The target was the plasmid stabilization system protein from Rahnella.

Target sequence: MSATKSKITIEYLQTVKLSIDEIASFQTLQGNDPLKIINAVLDEFETKVKVFPLSCPVSPDLAALGIIKYRECNTLSGYRIIYTYDEPANLISVYVLLSQRQNVQALLFKKLIMG

Starting minibinder sequence: MTEKEKQIKLIDEAWEQAAELMAEADKEGNKEDYYALLGFGVIFYESHRDVAGPDSEITYNKLKKKYPKPMDDIRKEWKLKQ

Predicted complex (target, then binder):
Amino acid sequence: MSATKSKITIEYLQTVKLSIDEIASFQTLQGNDPLKIINAVLDEFETKVKVFPLSCPVSPDLAALGIIKYRECNTLSGYRIIYTYDEPANLISVYVLLSQRQNVQALLFKKLIMG
Amino acid sequence: MTEKEKQIKLIDEAWEQAAELMAEADKEGNKEDYYALLGFGVIFYESHRDVAGPDSEITYNKLKKKYPKPMDDIRKEWKLKQ
Repeated sequence: MSATKSKITIEYLQTVKLSIDEIASFQTLQGNDPLKIINAVLDEFETKVKVFPLSCPVSPDLAALGIIKYRECNTLSGYRIIYTYDEPANLISVYVLLSQRQNVQALLFKKLIMG
Repeated sequence: MTEKEKQIKLIDEAWEQAAELMAEADKEGNKEDYYALLGFGVIFYESHRDVAGPDSEITYNKLKKKYPKPMDDIRKEWKLKQ
């Protein structure tokens, strides 16, 4: 029996690439190695989701809006990555990358959650 | 109001809130927040595409373009800048 499994493809939105560039630029200005930060975030995320694409929970904020296909990975390096997994295509698509220290997600959802 | 209609209304409000926060981030030069909000805007647009207006469609179709290279290439780009 063939054990060959379709390779998981990970694609990033252009805006996520721009987010990574901003993080790297900030690290460079702080005197840090931007590659070290980029690798830490991406290696942790990609290793985890390549093993188990659904290992990260559905984003609680998005789920509160009934949007249940977006998952939220919180890396040990202090970053949050929001992605989807399309099982038929074996494709992960990344939509958001931000530092957990940014308040912007909390601000976005604070007044929208009505109970 | 049905649960679907409530969901659409909430997503539309989320999209509007993201747009307002993007305008604030842009005014302040806060690119990290701006790019994160653009990503959320794509999520909200795709989640209520059926009712999104044509101006929203034009704006967010541009934003959902994928980075055309494997992410390994971003590592190489930053290495070459050194």

All structures and effects on binding described here were computed, and none has been tested experimentally.

## Design 1: Q17E/V42I

Consider Q17E/V42I. Relative to the starting binder, predicted affinity was essentially unchanged. In the binder's first helix, Glu17 still lay against target Leu108 and added a salt bridge to target Lys111. In its second helix, Ile42 met target Leu13 and Tyr95, as valine had. The new charge pair and extra methyl group brought no net benefit, so the starting sequence remained the parent, the best design so far and the base for further mutations.

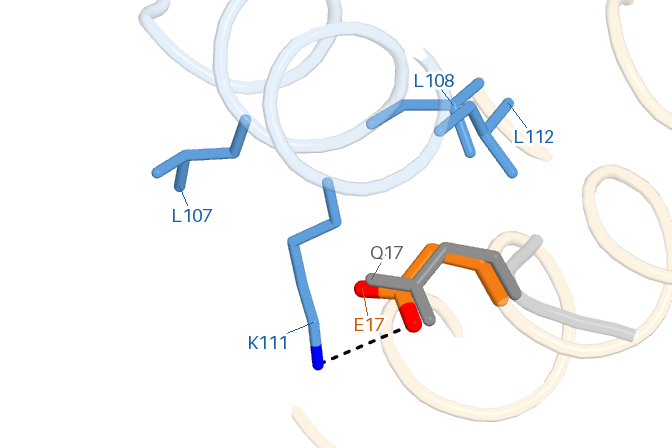
Q17E near target Leu108 and Lys111, with the old side chain gray, the new one orange and target residues blue. Only one of the repeated predictions is pictured each time, with dashes for its possible hydrogen bonds; some don't hold up in repeat predictions, and the text doesn't count them.

## Design 2: Y35L/I43L

The Y35L/I43L variant, built from the parent, was predicted to be a far weaker binder. In the parent's second helix, Tyr35 rested on target Leu18, Ser19 and Glu22, while Ile43 fitted among target Leu62, Tyr70 and Tyr95. The variant could not be placed reliably on the target. Leucine preserved hydrophobicity, so the loss may have reflected the missing aromatic ring, the altered branching at position 43, or both.

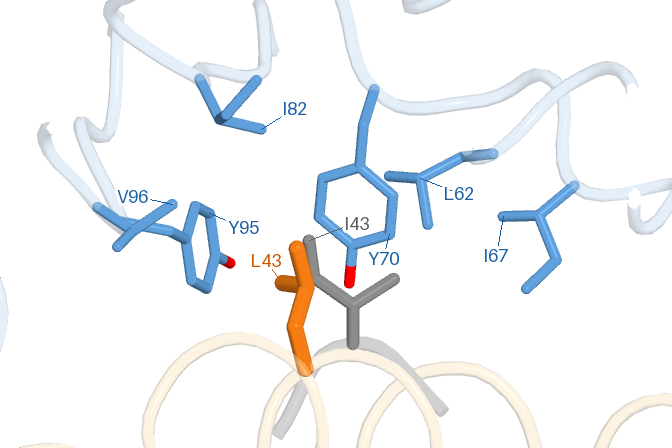
I43L among target Leu62, Tyr70 and Tyr95.

## Design 3: K31A/I43F

The K31A/I43F variant was computed to bind much less tightly than the parent. Binder Lys31 had leaned on target Glu22, but no trustworthy complex emerged to show either new side chain's contacts. A rigid phenyl ring may have been too bulky for the site occupied by binder Ile43, although the lysine's removal could also have contributed.

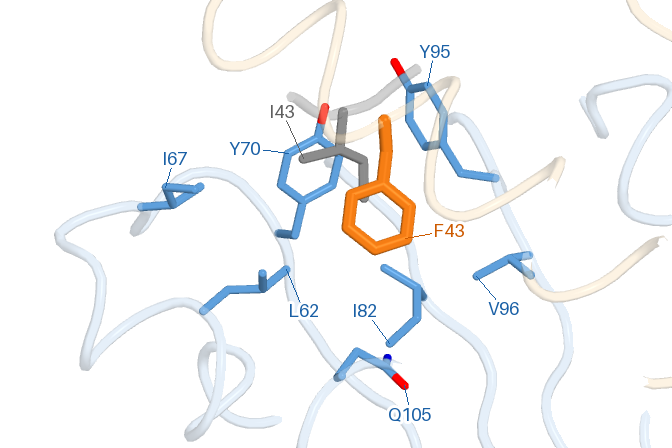
I43F with target Leu62, Tyr70, Ile82 and Tyr95.

## Design 4: D33R/I43R

The binder was altered by D33R/I43R, and its modeled grip was greatly loosened. In the parent, Asp33 hydrogen-bonded to target Gln102 and touched target Val104. The variant's binding mode was uncertain. Arginine at binder position 43 would have brought a long, charged side chain into a largely hydrophobic site, a plausible penalty that could not be separated from the charge reversal at position 33.

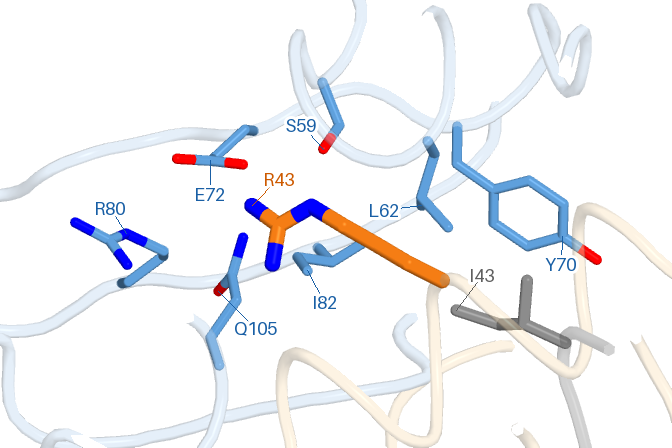
I43R, overlaid on the parent's pose, near target Leu62, Tyr70, Glu72 and Arg80.

## Design 5: A36E/K79E

Consider A36E/K79E. Predicted affinity fell far below the parent's, and no dependable pose was found. Binder Ala36 had sat against target Leu98, and Lys79, in the binder's fourth helix, against target Leu35. An alanine facing a leucine often leaves little room for a larger, charged group, which made A36E a reasonable suspect, though it was not tried alone.

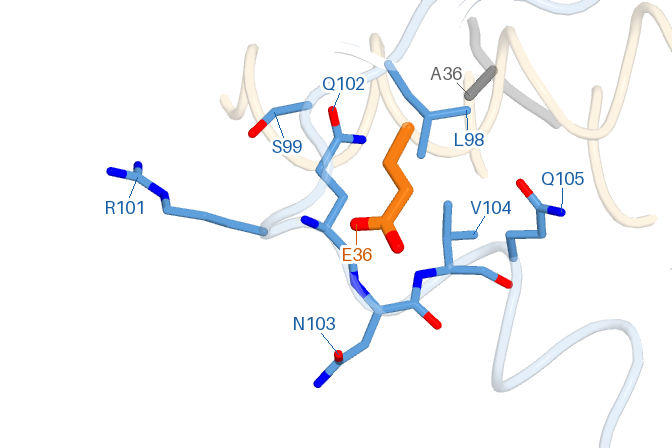
A36E, overlaid on the parent's pose, near target Leu98, Gln102 and Val104.

## Design 6: F40V/S47V

Built from the parent, F40V/S47V was predicted to be a far stronger binder. Binder Phe40 had reached target Ile82, Val96, Gln105, Leu108 and Phe109, whereas Val40 only grazed Val96 and Leu108. Binder Val47 kept serine's contact with target Ile67 and added target Tyr70, plausibly suiting that nonpolar surface better than a hydroxyl did.

The pose also shifted. Binder Tyr35 gained a backbone hydrogen bond to target Thr15, binder Glu77 moved against target Leu13, and binder Lys65 lost its backbone pairing with target Gln14. Either mutation or the rearrangement could have supplied the gain. This design became the parent.

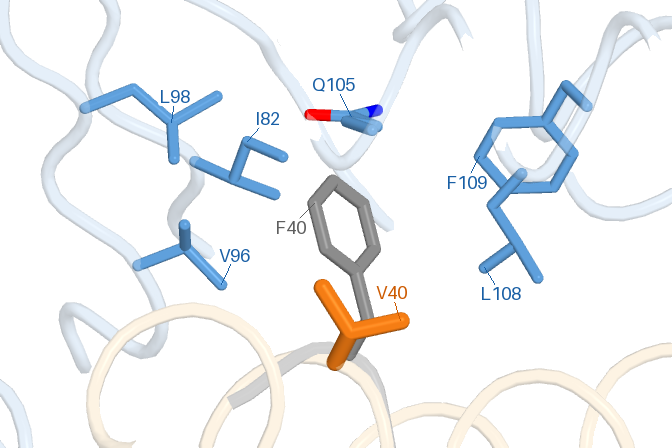
F40V facing target Ile82, Val96, Leu108 and Phe109.

## Design 7: T59Y/E77Q

The T59Y/E77Q variant was expected to bind about as tightly as its new parent, and was not kept. Position 59, in the binder's third helix, made no persistent target contact with either side chain. Binder Gln77 preserved glutamate's packing on target Leu13, Gln14 and Thr15 and its hydrogen bonds to the backbone of the latter two. That role apparently needed no negative charge.

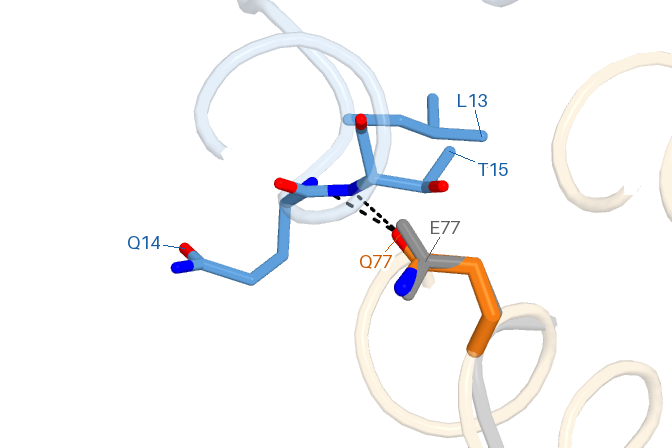
E77Q beside target Leu13, Gln14 and Thr15.

## Design 8: L38R/V47I

Altering the binder by L38R/V47I left its predicted grip much as it was. Binder Arg38 retained leucine's contact with target Thr15 and added a hydrogen bond to it. Binder Ile47 covered target Ile67 and Tyr70, as valine had. Elsewhere, binder Ile11 and Ile43 lost contact with target Ile67 and Leu62, respectively, perhaps offsetting any gain. The parent was retained.

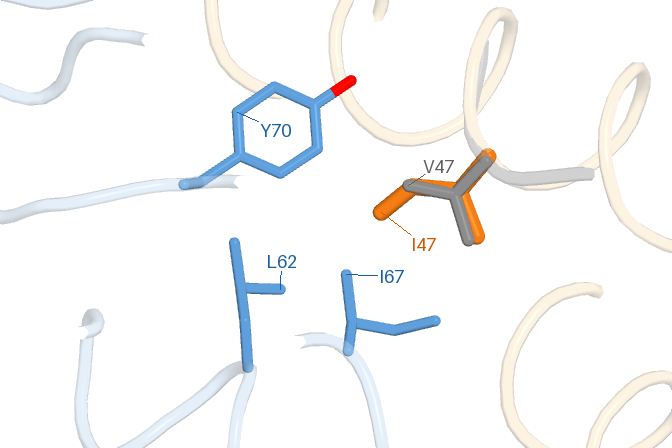
V47I beside target Leu62, Ile67 and Tyr70.

## Design 9: L21Y/L80V

Consider L21Y/L80V. Computed affinity was neither appreciably raised nor lowered, and the parent stood. Binder Tyr21 lay on target Leu108 just as leucine had, so the larger ring found no additional partner. Binder Leu80 had only brushed target Gln14, leaving little to lose when valine made no lasting contact.

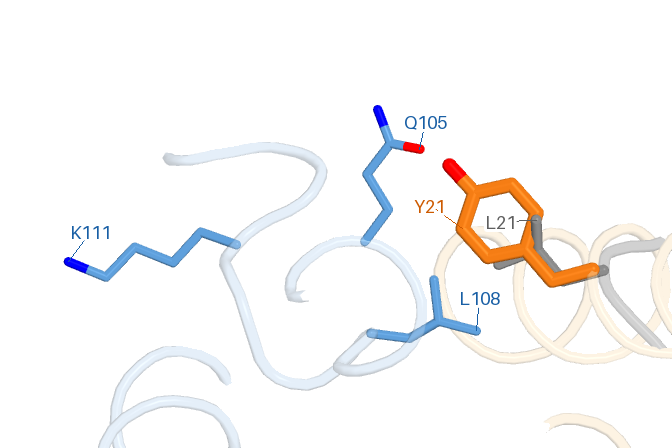
L21Y near target Gln105, Leu108 and Lys111.

## Design 10: E32M/E46L

The E32M/E46L variant was built from the parent and predicted to be neither stronger nor weaker. Binder Met32 gave up a salt bridge to target Arg101 and a backbone hydrogen bond to target Gln102, but reached target Ile23 and Phe26. Binder Leu46 still touched target Tyr95 but lacked glutamate's hydrogen bonds to it and to target Tyr70. Added nonpolar packing may have balanced the polar losses. Neither mutation was adopted.

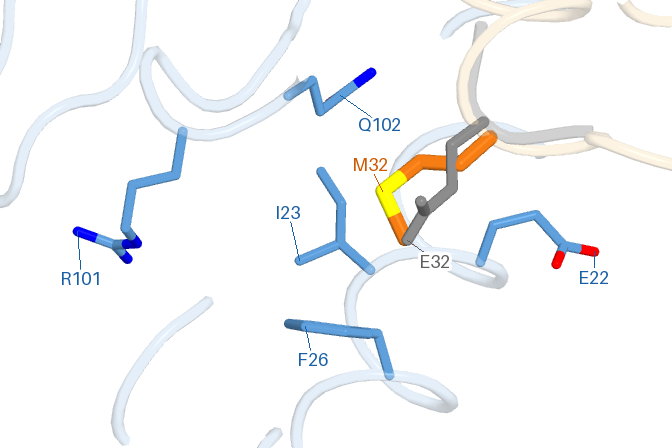
E32M among target Glu22, Ile23, Phe26, Arg101 and Gln102.

## Design 11: D33T/V47Y

In the models, D33T/V47Y bound about as tightly as the parent, which stayed in place. Binder Thr33 maintained aspartate's hydrogen bond to target Gln102, suggesting that another short polar side chain could serve. Binder Tyr47 contacted target Ile67 but no longer Tyr70. Position 47 thus accommodated a ring in this pairing, without evident advantage.

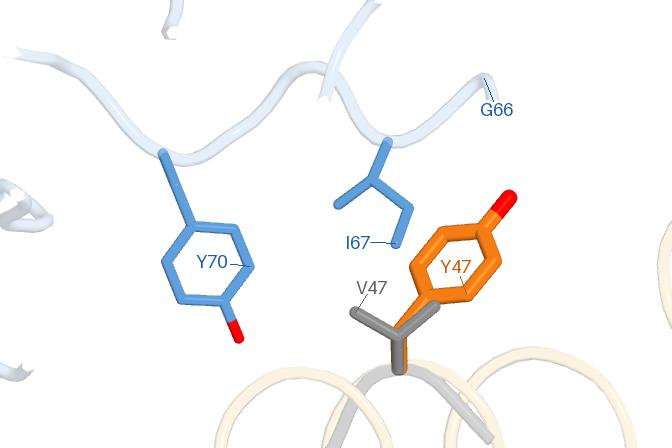
V47Y beside target Gly66, Ile67 and Tyr70.

## Design 12: Q17K/L21Y

The binder was altered by Q17K/L21Y, and its expected grip stayed about the same. Binder Gln17 and Leu21 had both touched target Leu108, with Gln17 also hydrogen-bonding to its backbone. Neither replacement held a steady contact, which suggested that this stretch of the first helix contributed little. The parent was unchanged.

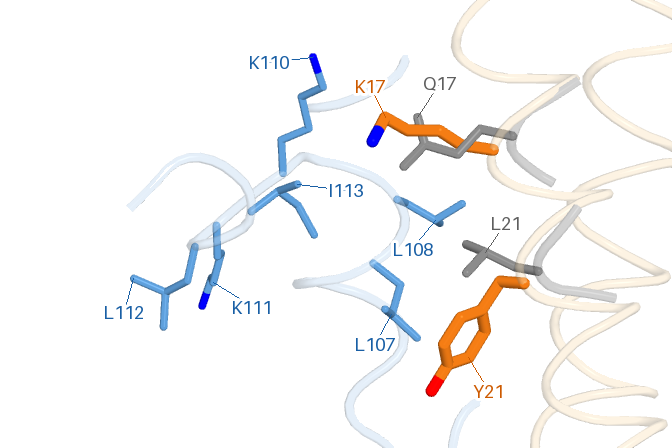
Q17K/L21Y near target Leu107, Leu108 and Lys111.

## Design 13: V40F/F44L

Consider V40F/F44L. Relative to the parent, predicted affinity was raised. The restored binder Phe40 again engaged target Ile82, Val96, Gln105, Leu108 and Phe109. One helical turn away, binder Phe44 had pressed on target Leu62 and Phe109, while Leu44 only skimmed target Leu62, Leu65 and Leu108. Binder Ala18 also gained contact with target Leu108.

This hydrophobic surface may have been better served by a ring at position 40 than at 44, though neither mutation was isolated. The design became the parent, with Val47 carried forward.

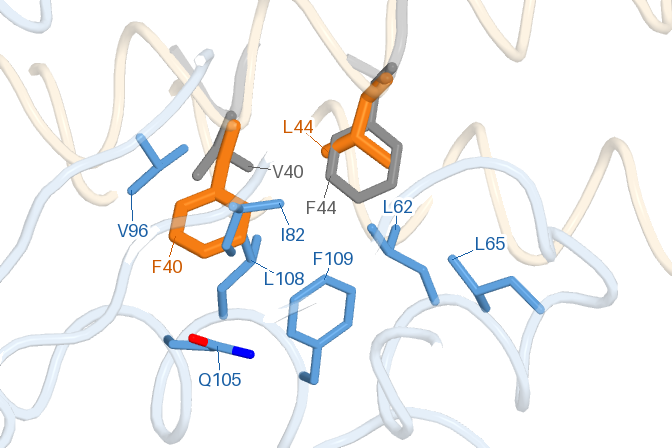
V40F/F44L facing target Leu62, Ile82, Val96, Leu108 and Phe109.

## Design 14: L38E/D50E

Built from this parent, L38E/D50E was predicted to be the weaker binder by far. Binder Glu38 stayed against target Thr15 and added a hydrogen bond, while binder Glu50 formed a salt bridge with target Lys69, which aspartate had scarcely reached. These contacts did not explain the drop. The cost of stripping water from a carboxylate at position 38 may have mattered, as may packing lost at binder Ile11, Ala18 and Glu32.

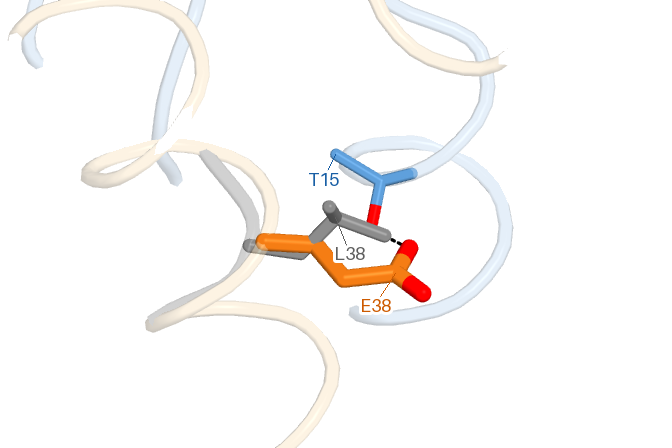
L38E beside target Thr15.

## Design 15: E32K/E46Q

The E32K/E46Q variant was computed to bind about as tightly as the parent and did not replace it. Despite its reversed charge, binder Lys32 kept the contacts with target Glu22, Ile23 and Gln102. Binder Gln46 lost glutamate's salt bridge to target Lys69 and hydrogen bonds to target Tyr70 and Tyr95. Either those bonds were worth little overall, or removing a negative charge near target Glu22 compensated.

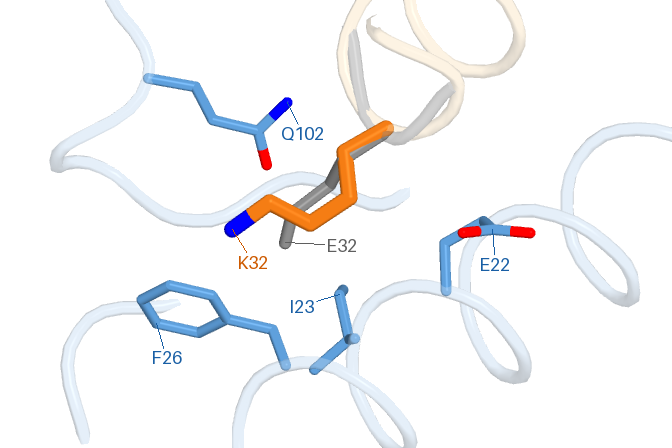
E32K near target Glu22, Ile23, Phe26 and Gln102.

## Design 16: E32D/K81A

Altering the binder by E32D/K81A kept its modeled grip roughly as it was. The shorter binder Asp32 held the backbone hydrogen bond to target Gln102 but lost its packing and sat near the like charge of target Glu22. Binder Ala81 still touched target Leu13, without lysine's packing and hydrogen bond to target Tyr95. These contacts seemed dispensable, but the parent was kept.

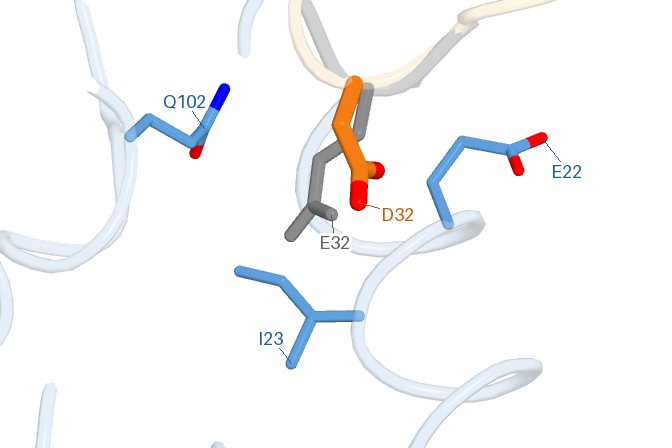
E32D near target Glu22, Ile23 and Gln102.

## Design 17: L10K/E32Q

Consider L10K/E32Q. Predicted affinity remained near the parent's, and neither mutation was carried forward. Binder Lys10 rested on target Leu65 as leucine had, presumably through its hydrocarbon stem. Binder Gln32 retained glutamate's contacts and added another hydrogen bond to target Gln102, again showing how accommodating position 32 was.

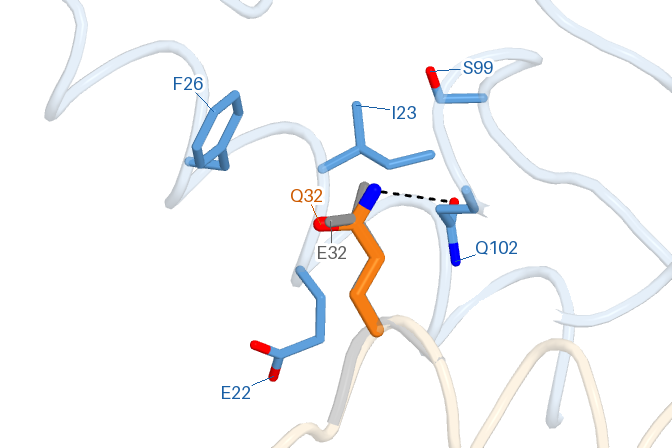
E32Q near target Glu22, Ile23 and Gln102.

## Design 18: A18I/I43H

The A18I/I43H variant, built from the parent, was predicted to be far weaker and gave no reliable bound arrangement. Binder Ala18 had touched target Leu108, where isoleucine might have crowded the interface. Histidine at binder position 43 offered a flat, polar ring to target Leu62, Tyr70 and Tyr95. The result fitted a preference for isoleucine's shape there, although every replacement at that position had come with a second mutation.

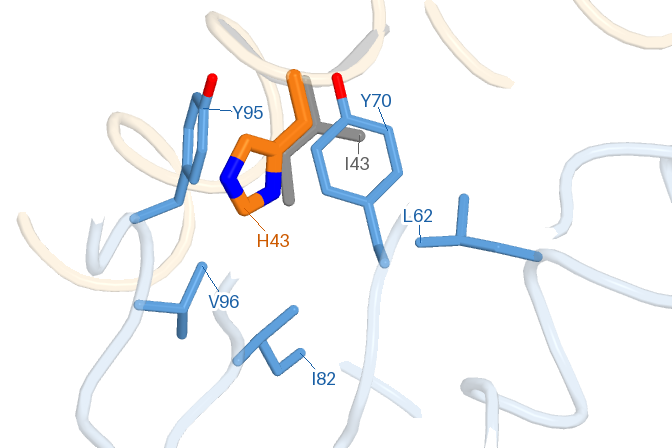
I43H, overlaid on the parent's pose, among target Leu62, Tyr70 and Tyr95.

## What the target wanted

The best design overall was Design 13, predicted to bind far better than the start. Because position 40 had returned to phenylalanine, its net mutations were only F44L/S47V.

Final sequence: MTEKEKQIKLIDEAWEQAAELMAEADKEGNKEDYYALLGFGVILYEVHRDVAGPDSEITYNKLKKKYPKPMDDIRKEWKLKQ

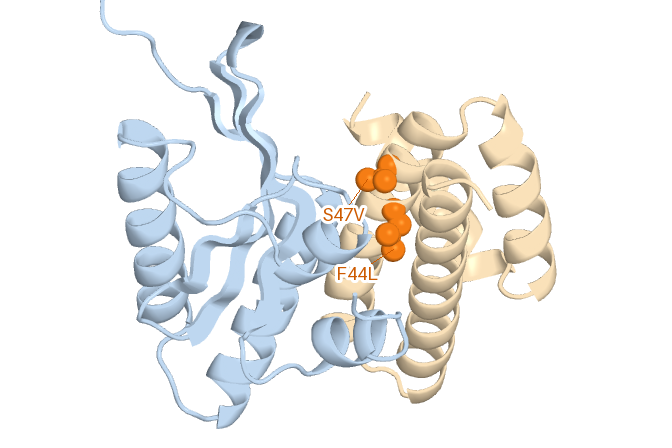
The final complex, with the target pale blue, the binder pale orange and the F44L/S47V side chains as orange spheres.

The predictions favored an interface carried by the binder's second helix. At its center, aromatic Phe40 spanned the target surface around Ile82, Val96, Leu108 and Phe109, and branched Ile43 met target Leu62, Tyr70 and Tyr95. Alongside them, the preferred pairing was leucine at binder position 44 and a compact, nonpolar valine at 47, facing target Ile67 and Tyr70. The models also supported keeping the binder's aromatic Tyr35 and small Ala36, although all this evidence came from paired mutations.

Binder position 32 accepted acidic, basic, polar and nonpolar side chains, and the changes tried at 10, 17, 21, 46, 77 and 81 made little predicted difference. The predictions argued against replacing Ile43, even with leucine, and against the glutamate pairs A36E/K79E and L38E/D50E. Overall, they favored well-fitted hydrophobic side chains on the second helix over additional hydrogen bonds or salt bridges.